# Mutating a minibinder against a probable hydrolase from Blastopirellula marina

Target sequence: MDRGWPLLISPHVNKNIDRAVLPFMSEVRQVPLILPDLGLDDSTLRASMWLVPKGKSVYRGDRLLEVFAGEVTFDVVAPESGVLSQKMVDEDDRIEVGQLLGAIVASEELN

Starting minibinder: QRRPRKRLRIVNLKGEEIFINADSEGTAWPLYKIIYYQAFGEKPPPLSEKKKREFYKRIRKKGSLDREEMRRIVEEVLRL

The two are predicted to dock like this:
């Protein structure tokens, strides 16, 4: 009976499990996607939809996640080129400023 | 596609880029609240409906604003 609830490793607690055992990766870096601060109440912030599937190559500036911020929306974009390696929030989740939303494995070749 | 299509790029108080989609006059007030906060570091006082429309007219044509530009636009609207 598997329950889909044991996310003790939830998006916000984030795994750094593999992170803790990776001493360094000079050619491969993981770049976190962090929800930026707009100066609005966190209670208005919700993930709307991912615009890119996991595993897809993206360029710096590409739109990755649309966020509802009350009556407006804004886009979280790729901070660097690479591959969208993790999605840590689901559509319609409430989210907070500073929350980890996902990760990109950075790639010099895509820049 | 090499770069995202954004309606408005601003920079928040921490220096992070924010890309806002606000495509109608109905979003003028929330957009003003965001811009005022980045410009002055505090919440704005209420704004008349006329000034909300004037604010939106000045913003809708912009692709990117730095903090000085955000301050200038807000100050222009407040003088109307």
């Amino acid at each position: 009976m598997d329950r889909g609830w044991p996310l003790l490793i939830s998006p916000h607690v984030n795994k750094n499990i593999d992170r803790a055992v990776l001493p360094f990766m000079s050619e491969v870096r993981q770049v976190p996607l962090i929800l930026p601060d707009l100066g609005l109440d966190d209670s208005t912030l919700r993930a709307s939809m991912w615009l890119v599937p996991k595993g897809k190559s993206v360029y710096r500036g590409d739109r990755l996640l649309e966020v509802f911020a009350g009556e407006v929306t804004f886009d979280v974009v790729a901070p660097e080129s690479g591959v969208l390696s993790q999605k840590m929030v689901d559509e319609d989740d409430r989210i907070e400023v500073g929350q980890l939303l996902g990760a990109i494995v950075a790639s010099e070749e895509l820049n | 596609q090499r770069r995202p299509r954004k309606r408005l790029r601003i920079v928040n108080l921490k220096g992070e880029e924010i890309f806002i989609n606000a495509d109608s006059e109905g979003t003028a007030w929330p957009l003003y609240k965001i811009i005022y906060y980045q410009a002055f570091g505090e919440k704005p006082p209420p704004l008349s409906e006329k000034k909300k429309r004037e604010f939106y007219k000045r913003i809708r044509k912009k692709g990117s604003l730095d903090r000085e530009e955000m301050r200038r636009i807000v100050e222009e609207v407040l003088r109307l």

All structures here are computer models, and every effect on binding is predicted from them rather than measured.

## 1. What does G26K do in the binder's first helix?

G26K is predicted to be tolerated. Binder Gly26 has no steady contact with the target, and the lysine only grazes target Glu71. The opposite charges suit each other, but so glancing an encounter apparently adds little. The starting design remains the baseline.

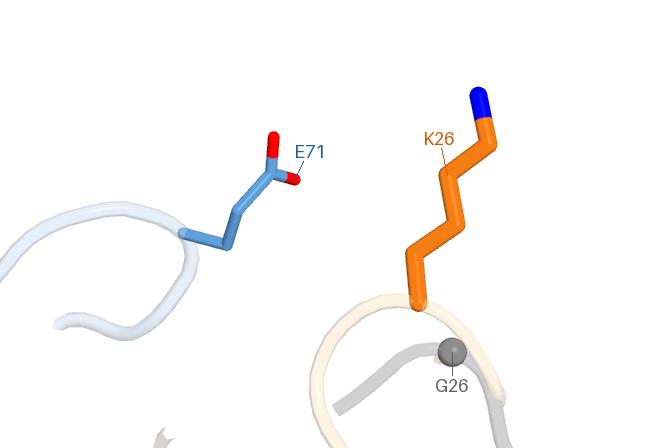
G26K near target Glu71, with the old side chain in gray, the new one in orange and target residues in blue. Each close-up shows one of several predicted models, with close polar atoms joined by dashes; the description keeps to bonds found in a majority of the models.

## 2. How does Y37E fare further along that helix?

This mutation is predicted to be severely damaging and is dropped. Binder Tyr37 rests against target Gly39, which the glutamate hardly reaches. A broad ring can lie over the backbone that a glycine leaves exposed. Glutamate gives up that surface and brings negative charge toward a target loop containing Asp37, Asp41 and Asp42, and both changes probably hurt.

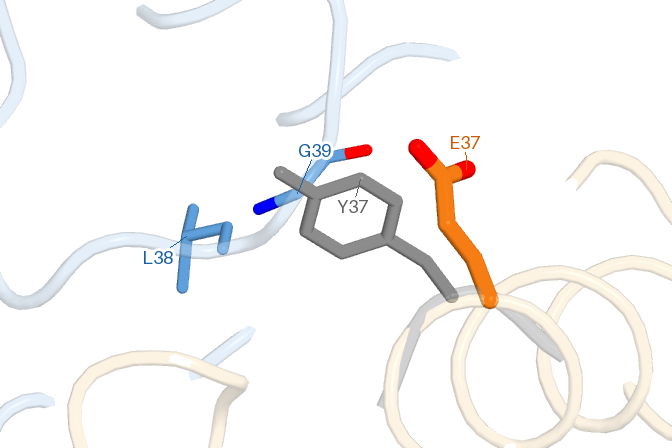
Y37E with target Leu38 and Gly39.

## 3. What happens with N12H in the first strand?

The prediction is that N12H is damaging, so Asn12 stays. Both asparagine and histidine hydrogen-bond to the backbone of target Asp37, so that bond does not explain the difference. Nearby, binder Ile18 loses its contact with target Pro36, which may mean that the bulkier ring disturbs the local fit.

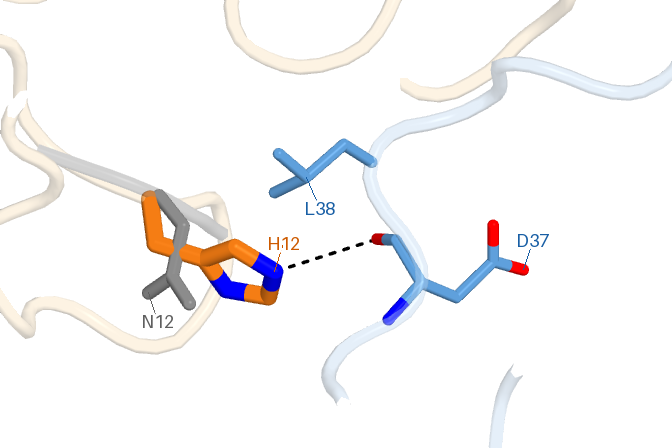
N12H with target Asp37 and Leu38, the old binder overlaid on the new pose.

## 4. What is the effect of R2L near the N-terminus?

R2L is predicted to be tolerated, and the baseline stands. Position 2 lies in the binder's opening loop, where neither arginine nor leucine holds a steady contact with the target. Binder Lys43 gains a salt bridge to target Asp41, without a net benefit.

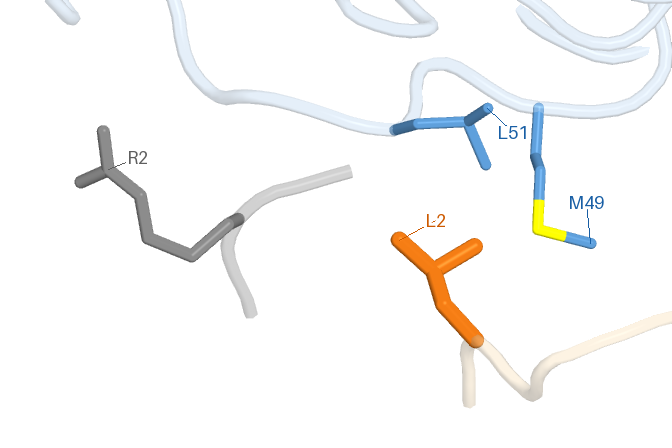
R2L with target Met49 and Leu51, the old binder overlaid on the new pose.

## 5. And R2K at the same position?

Lysine is also predicted to be tolerated, and is not kept. It preserves the positive charge but, like arginine, finds no lasting partner on the target. With leucine and lysine faring alike, position 2 seems to contribute little to the interface.

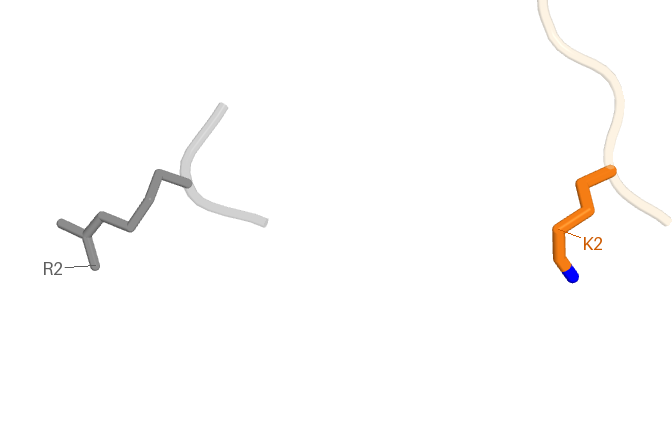
R2K, with the old binder overlaid on the new pose and no target residue close enough to draw.

## 6. What comes of Q1M+R2N+R5K?

Together these mutations are predicted to be tolerated, leaving the baseline unchanged. Binder positions 1 and 2 have no stable target contact before or after. Binder Arg5 brushes target Arg63, a like charge, and the lysine loses even that. The opening loop appears to have little to lose here.

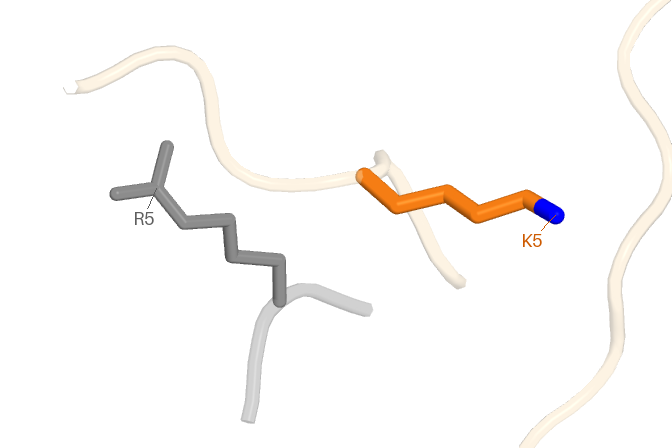
R5K, with the old binder overlaid on the new pose and no target residue near enough to show.

## 7. What does F19Y do in the second strand?

F19Y is predicted to be tolerated but is not adopted. Binder Phe19 forms a backbone-to-backbone hydrogen bond with target Asp75, as paired strands do, and lays its ring against target Val77. Tyrosine does both as well, and its added hydroxyl finds no new partner.

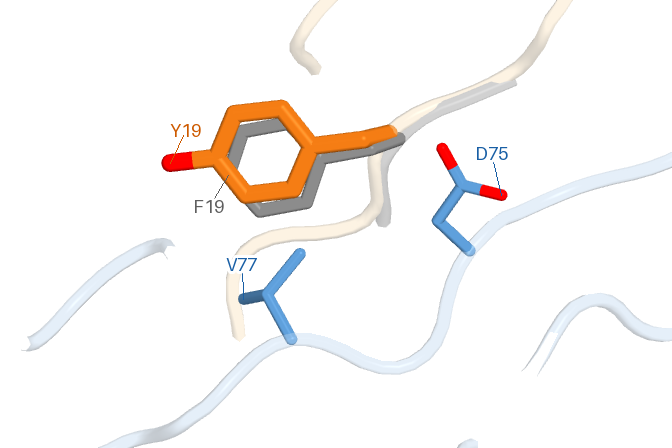
F19Y with target Asp75 and Val77.

## 8. How does P4E+N12K+P30E fare?

This candidate is predicted to be damaging and is set aside. In the binder's opening loop, Glu4 loses the proline's faint contact with target Arg63. Lys12 gives up the hydrogen bond to target Asp37 and only skims target Pro36. In the helix, Glu30 loses the proline's contact with target Val72 and lies against target Glu71, a like charge.

Binder Asn21 and Gln38 also lose hydrogen bonds, to target Asp75 and Leu38 respectively. The blame cannot be assigned to any one mutation.

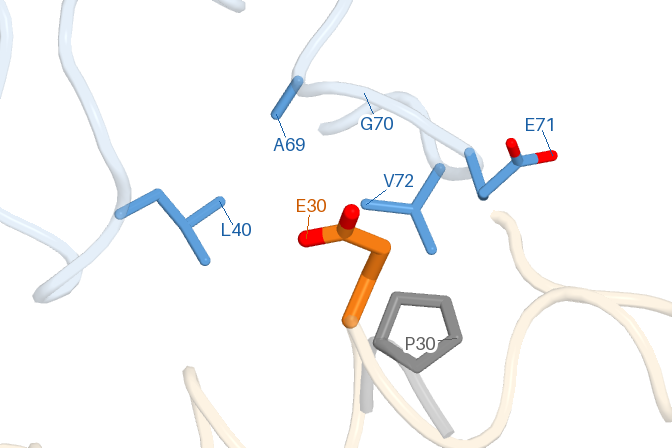
P30E with target Leu40, Ala69, Gly70, Glu71 and Val72.

## 9. What about P30Y on its own?

P30Y is predicted to be tolerated, so the baseline holds. Binder Pro30 sits against target Glu71 and Val72. The larger tyrosine leaves Val72 and spreads over target Leu40, Thr44, Ala69, Gly70 and Glu71, while binder Ile18 slips off target Pro36. The gains and losses may cancel: a wider footprint need not improve a design.

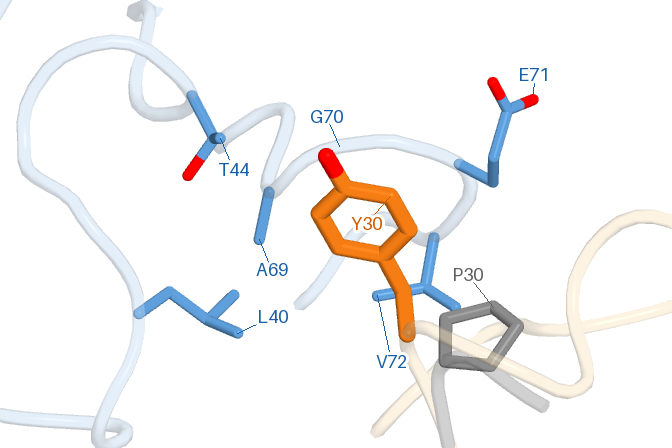
P30Y with target Leu40, Thr44, Ala69, Gly70, Glu71 and Val72.

## 10. What follows from I18K+F19G+K43R?

The combination is predicted to be severely damaging and is discarded. No reliable bound arrangement emerges, so the new contacts are unknown. In the baseline, binder Ile18 lies against target Pro36 and Leu38, Phe19 covers target Val77, and the loop residue Lys43 has no steady partner. Burying a charge at 18 and loosening the strand with glycine at 19 are plausible causes, though neither is tested alone.

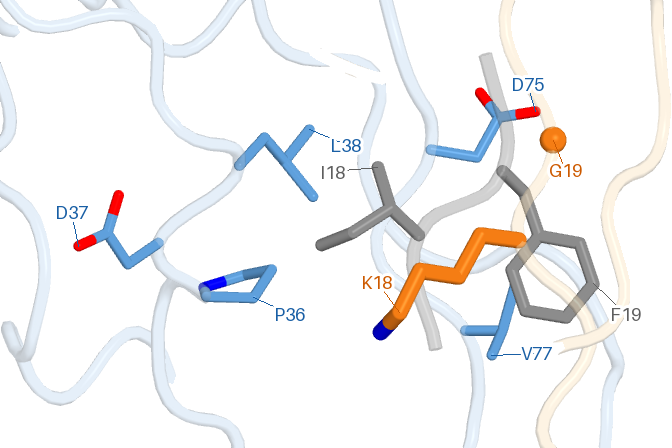
F19G and I18K with target Pro36, Asp37, Leu38, Asp75 and Val77.

## 11. How does I18V+N21T+T27A turn out?

This candidate is predicted to be advantageous and becomes the baseline. In the binder's second strand, Val18 keeps the contact with target Leu38 and exchanges target Pro36 for Phe74. Thr21 retains the backbone pairing with target Thr73 but loses asparagine's additional hydrogen bonds to Thr73 and Asp75. In the helix, Ala27 meets target Glu71 where threonine met Val72.

Valine and threonine both favor strands, and alanine favors helices, so the smaller side chains may fit the fold and the target more comfortably. Their individual shares are unknown.

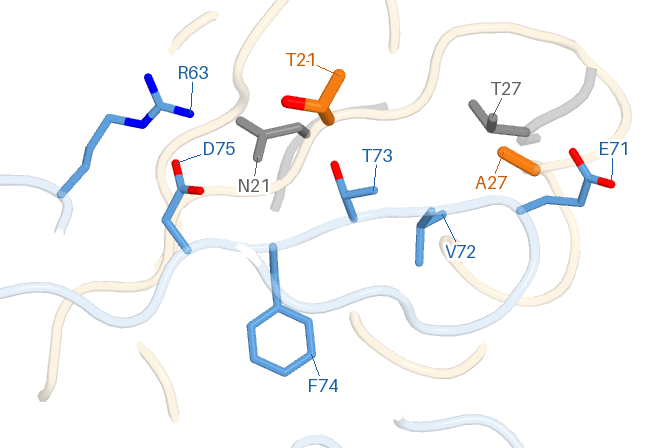
N21T and T27A with target Arg63, Glu71, Val72, Thr73, Phe74 and Asp75.

## 12. What does K43Y do in the loop after the first helix?

K43Y is predicted to be tolerated and is not carried forward. In the current baseline, binder Lys43 forms a salt bridge with target Asp41. Tyrosine instead leans on target Gly39 and Asp41, while binder Val18 loses touch with target Phe74. Ring packing seems able to stand in for the charge pair.

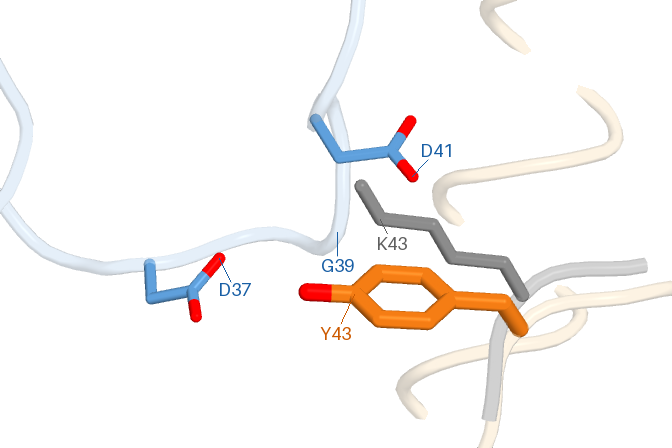
K43Y with target Asp37, Gly39 and Asp41.

## 13. How does G26K fare in the current baseline?

Here G26K is predicted to be advantageous, and it joins the baseline. Binder Gly26 just reaches target Glu71, whereas the lysine settles against it, putting a positive side chain beside an acidic one, though without a defined salt bridge. In the first candidate, the same lysine only grazed Glu71. The intervening mutations, which include neighboring Ala27, may position it better.

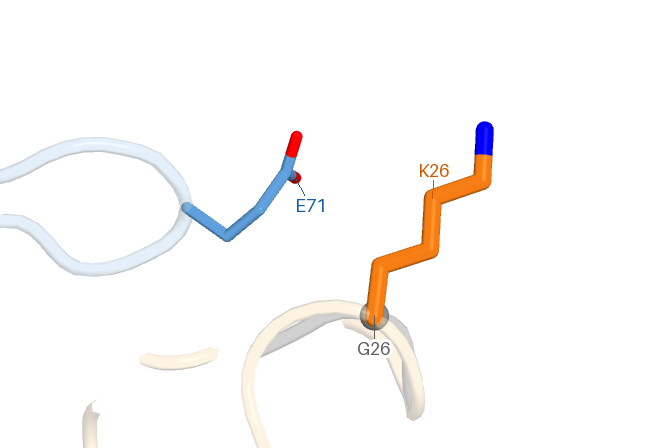
G26K with target Glu71.

## 14. What is the result of Y37T?

Threonine is predicted to be damaging, so the tyrosine stays. Binder Tyr37 now hydrogen-bonds to target Asp37 and lies along target Asp37, Leu38 and Gly39. The short threonine keeps only the Gly39 contact. Since an uncharged replacement suffers as well as glutamate, the ring's reach probably matters in its own right.

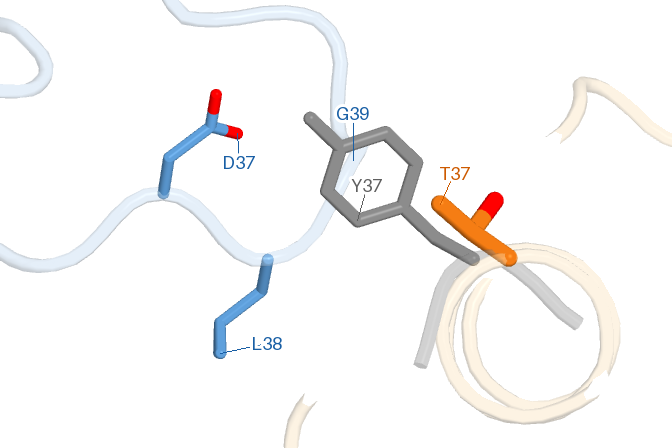
Y37T with target Asp37, Leu38 and Gly39.

## 15. What happens with I34F+Q38L+K43H?

These mutations are predicted to be severely damaging as a set, and none is kept. The complex cannot be modelled with confidence. In the baseline, binder Ile34 nestles against target Leu38 and Leu40, Gln38 hydrogen-bonds to the backbone of target Leu38, and Lys43 pairs with target Asp41. Phenylalanine may crowd the target's leucines, leucine cannot make the glutamine's bond, and histidine is mostly uncharged. Any of these could contribute.

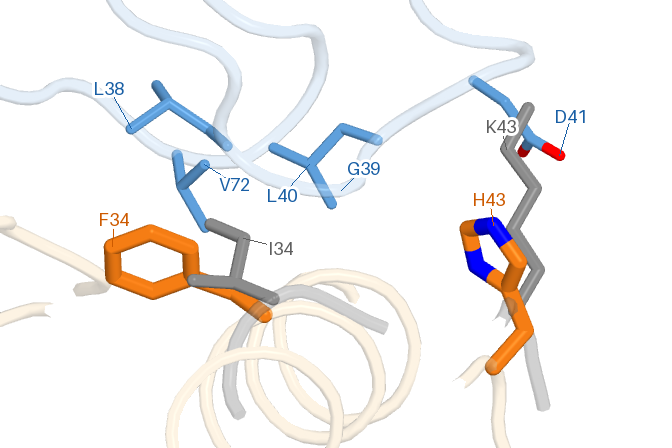
I34F and K43H with target Leu38, Gly39, Leu40, Asp41 and Val72.

## 16. What does N12D change?

N12D is predicted to be tolerated, and the baseline is retained. Binder Asn12 by now only skims target Pro36 and Leu38, and aspartate has no steady contact, so little is at stake locally. Elsewhere, binder Glu16 and Lys33 gain salt bridges to target Arg60 and Asp42 respectively. These may offset binder Val18 leaving target Phe74 and binder Tyr37 losing its hydrogen bond.

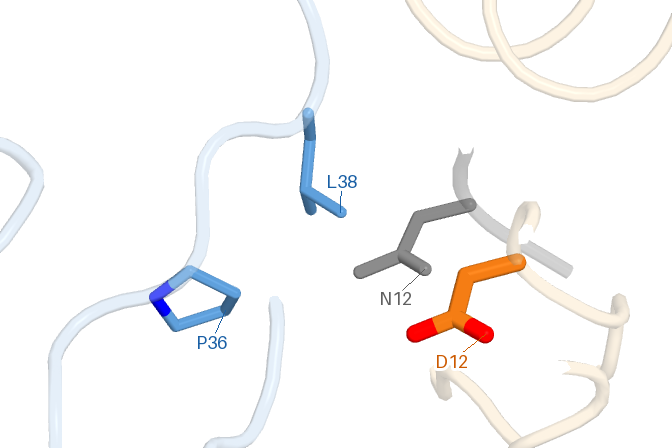
N12D with target Pro36 and Leu38.

## 17. How does I34M fare by itself?

I34M is predicted to be damaging and is left behind. Methionine touches target Leu38 and Leu40 just as binder Ile34 does, so the contacts offer no clear explanation. Perhaps the branched, stiffer isoleucine fills this hydrophobic spot more snugly than a flexible chain.

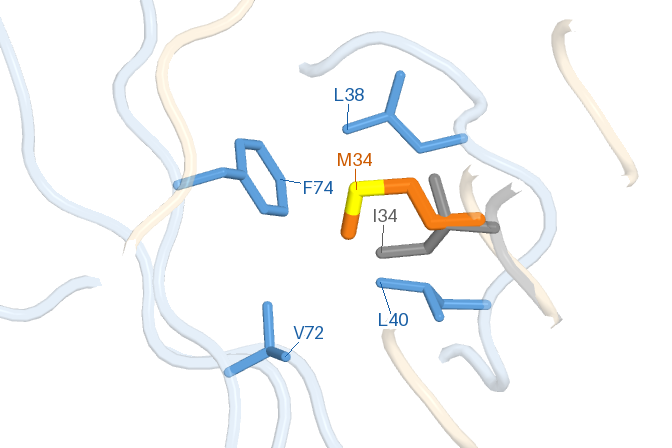
I34M with target Leu38, Leu40, Val72 and Phe74.

## 18. What comes of R5Q+A22L+Q38F?

The trio is predicted to be damaging, and the baseline stays. The binder's loop residues Gln5 and Leu22 make no steady target contact, where Arg5 made none and Ala22 grazed target Val72. Binder Phe38 rests on target Leu38 but cannot reproduce the glutamine's hydrogen bond to its backbone. Binder Lys26 and Ala27 also come away from target Glu71. These losses may explain the result, but no mutation is isolated.

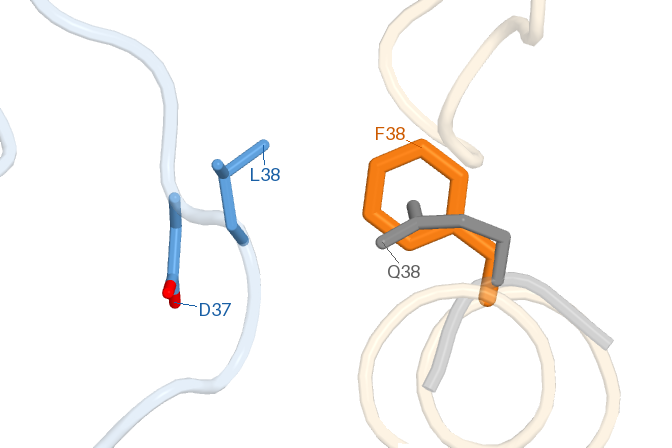
Q38F with target Asp37 and Leu38.

## 19. What does F19P do in the second strand?

F19P is predicted to be strongly advantageous and becomes the baseline. Like binder Phe19, the proline keeps a backbone hydrogen bond with target Asp75 and touches target Val77, and it now packs against Asp75 too. Binder Lys33 also gains a salt bridge to target Asp42.

Proline often disrupts strands because it lacks a backbone NH, but it can still accept a hydrogen bond through its carbonyl. Its ring may hold the strand in a shape suited to pairing, which the aromatic residues would not enforce.

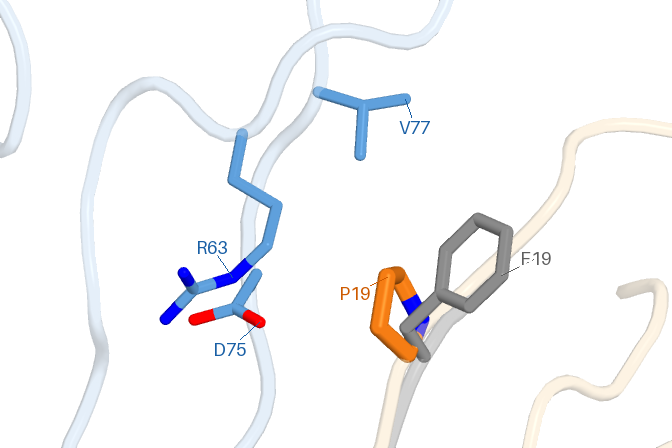
F19P with target Arg63, Asp75 and Val77.

## Which design comes out on top?

The best design carries I18V+F19P+N21T+G26K+T27A. It has a confidently modelled interface and is predicted to bind far better than the starting design.

Final minibinder: QRRPRKRLRIVNLKGEEVPITADSEKAAWPLYKIIYYQAFGEKPPPLSEKKKREFYKRIRKKGSLDREEMRRIVEEVLRL

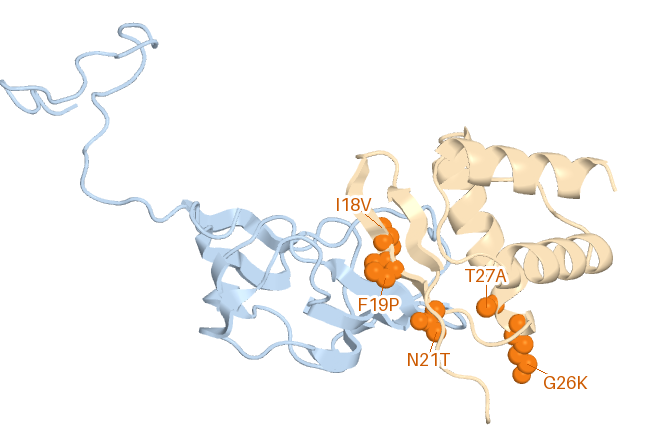
The final complex, with the target in pale blue, the binder in pale orange and the side chains that differ from the start as orange spheres.

## What does this target want from a binder?

The predictions favor a binder strand that pairs with target Thr73 and Asp75 through its backbone and carries compact side chains. Binder Val18 meets hydrophobic target Leu38 and Phe74, Pro19 sits against target Asp75 and Val77, and Thr21 continues the pairing. Proline at 19 has direct support, while Val18, Thr21 and Ala27 are supported only as a group.

Against the target's loop from Asp37 to Asp42, the models favor a helix offering branched, hydrophobic Ile34 and aromatic Tyr37. Gln38 adds a hydrogen bond to the target backbone, although it is never varied alone. Binder lysines at 26, 33 and 43 complement target Glu71, Asp42 and Asp41 respectively, though Lys26 helps only in the later background and tyrosine can replace Lys43.

The predictions argue against glutamate or threonine at binder position 37, methionine at 34 and, in the starting background, histidine at 12. Combinations that put lysine and glycine in the pairing strand, or remove Gln38, also fare poorly. The mutations confined to the binder's N-terminal loop make little predicted difference.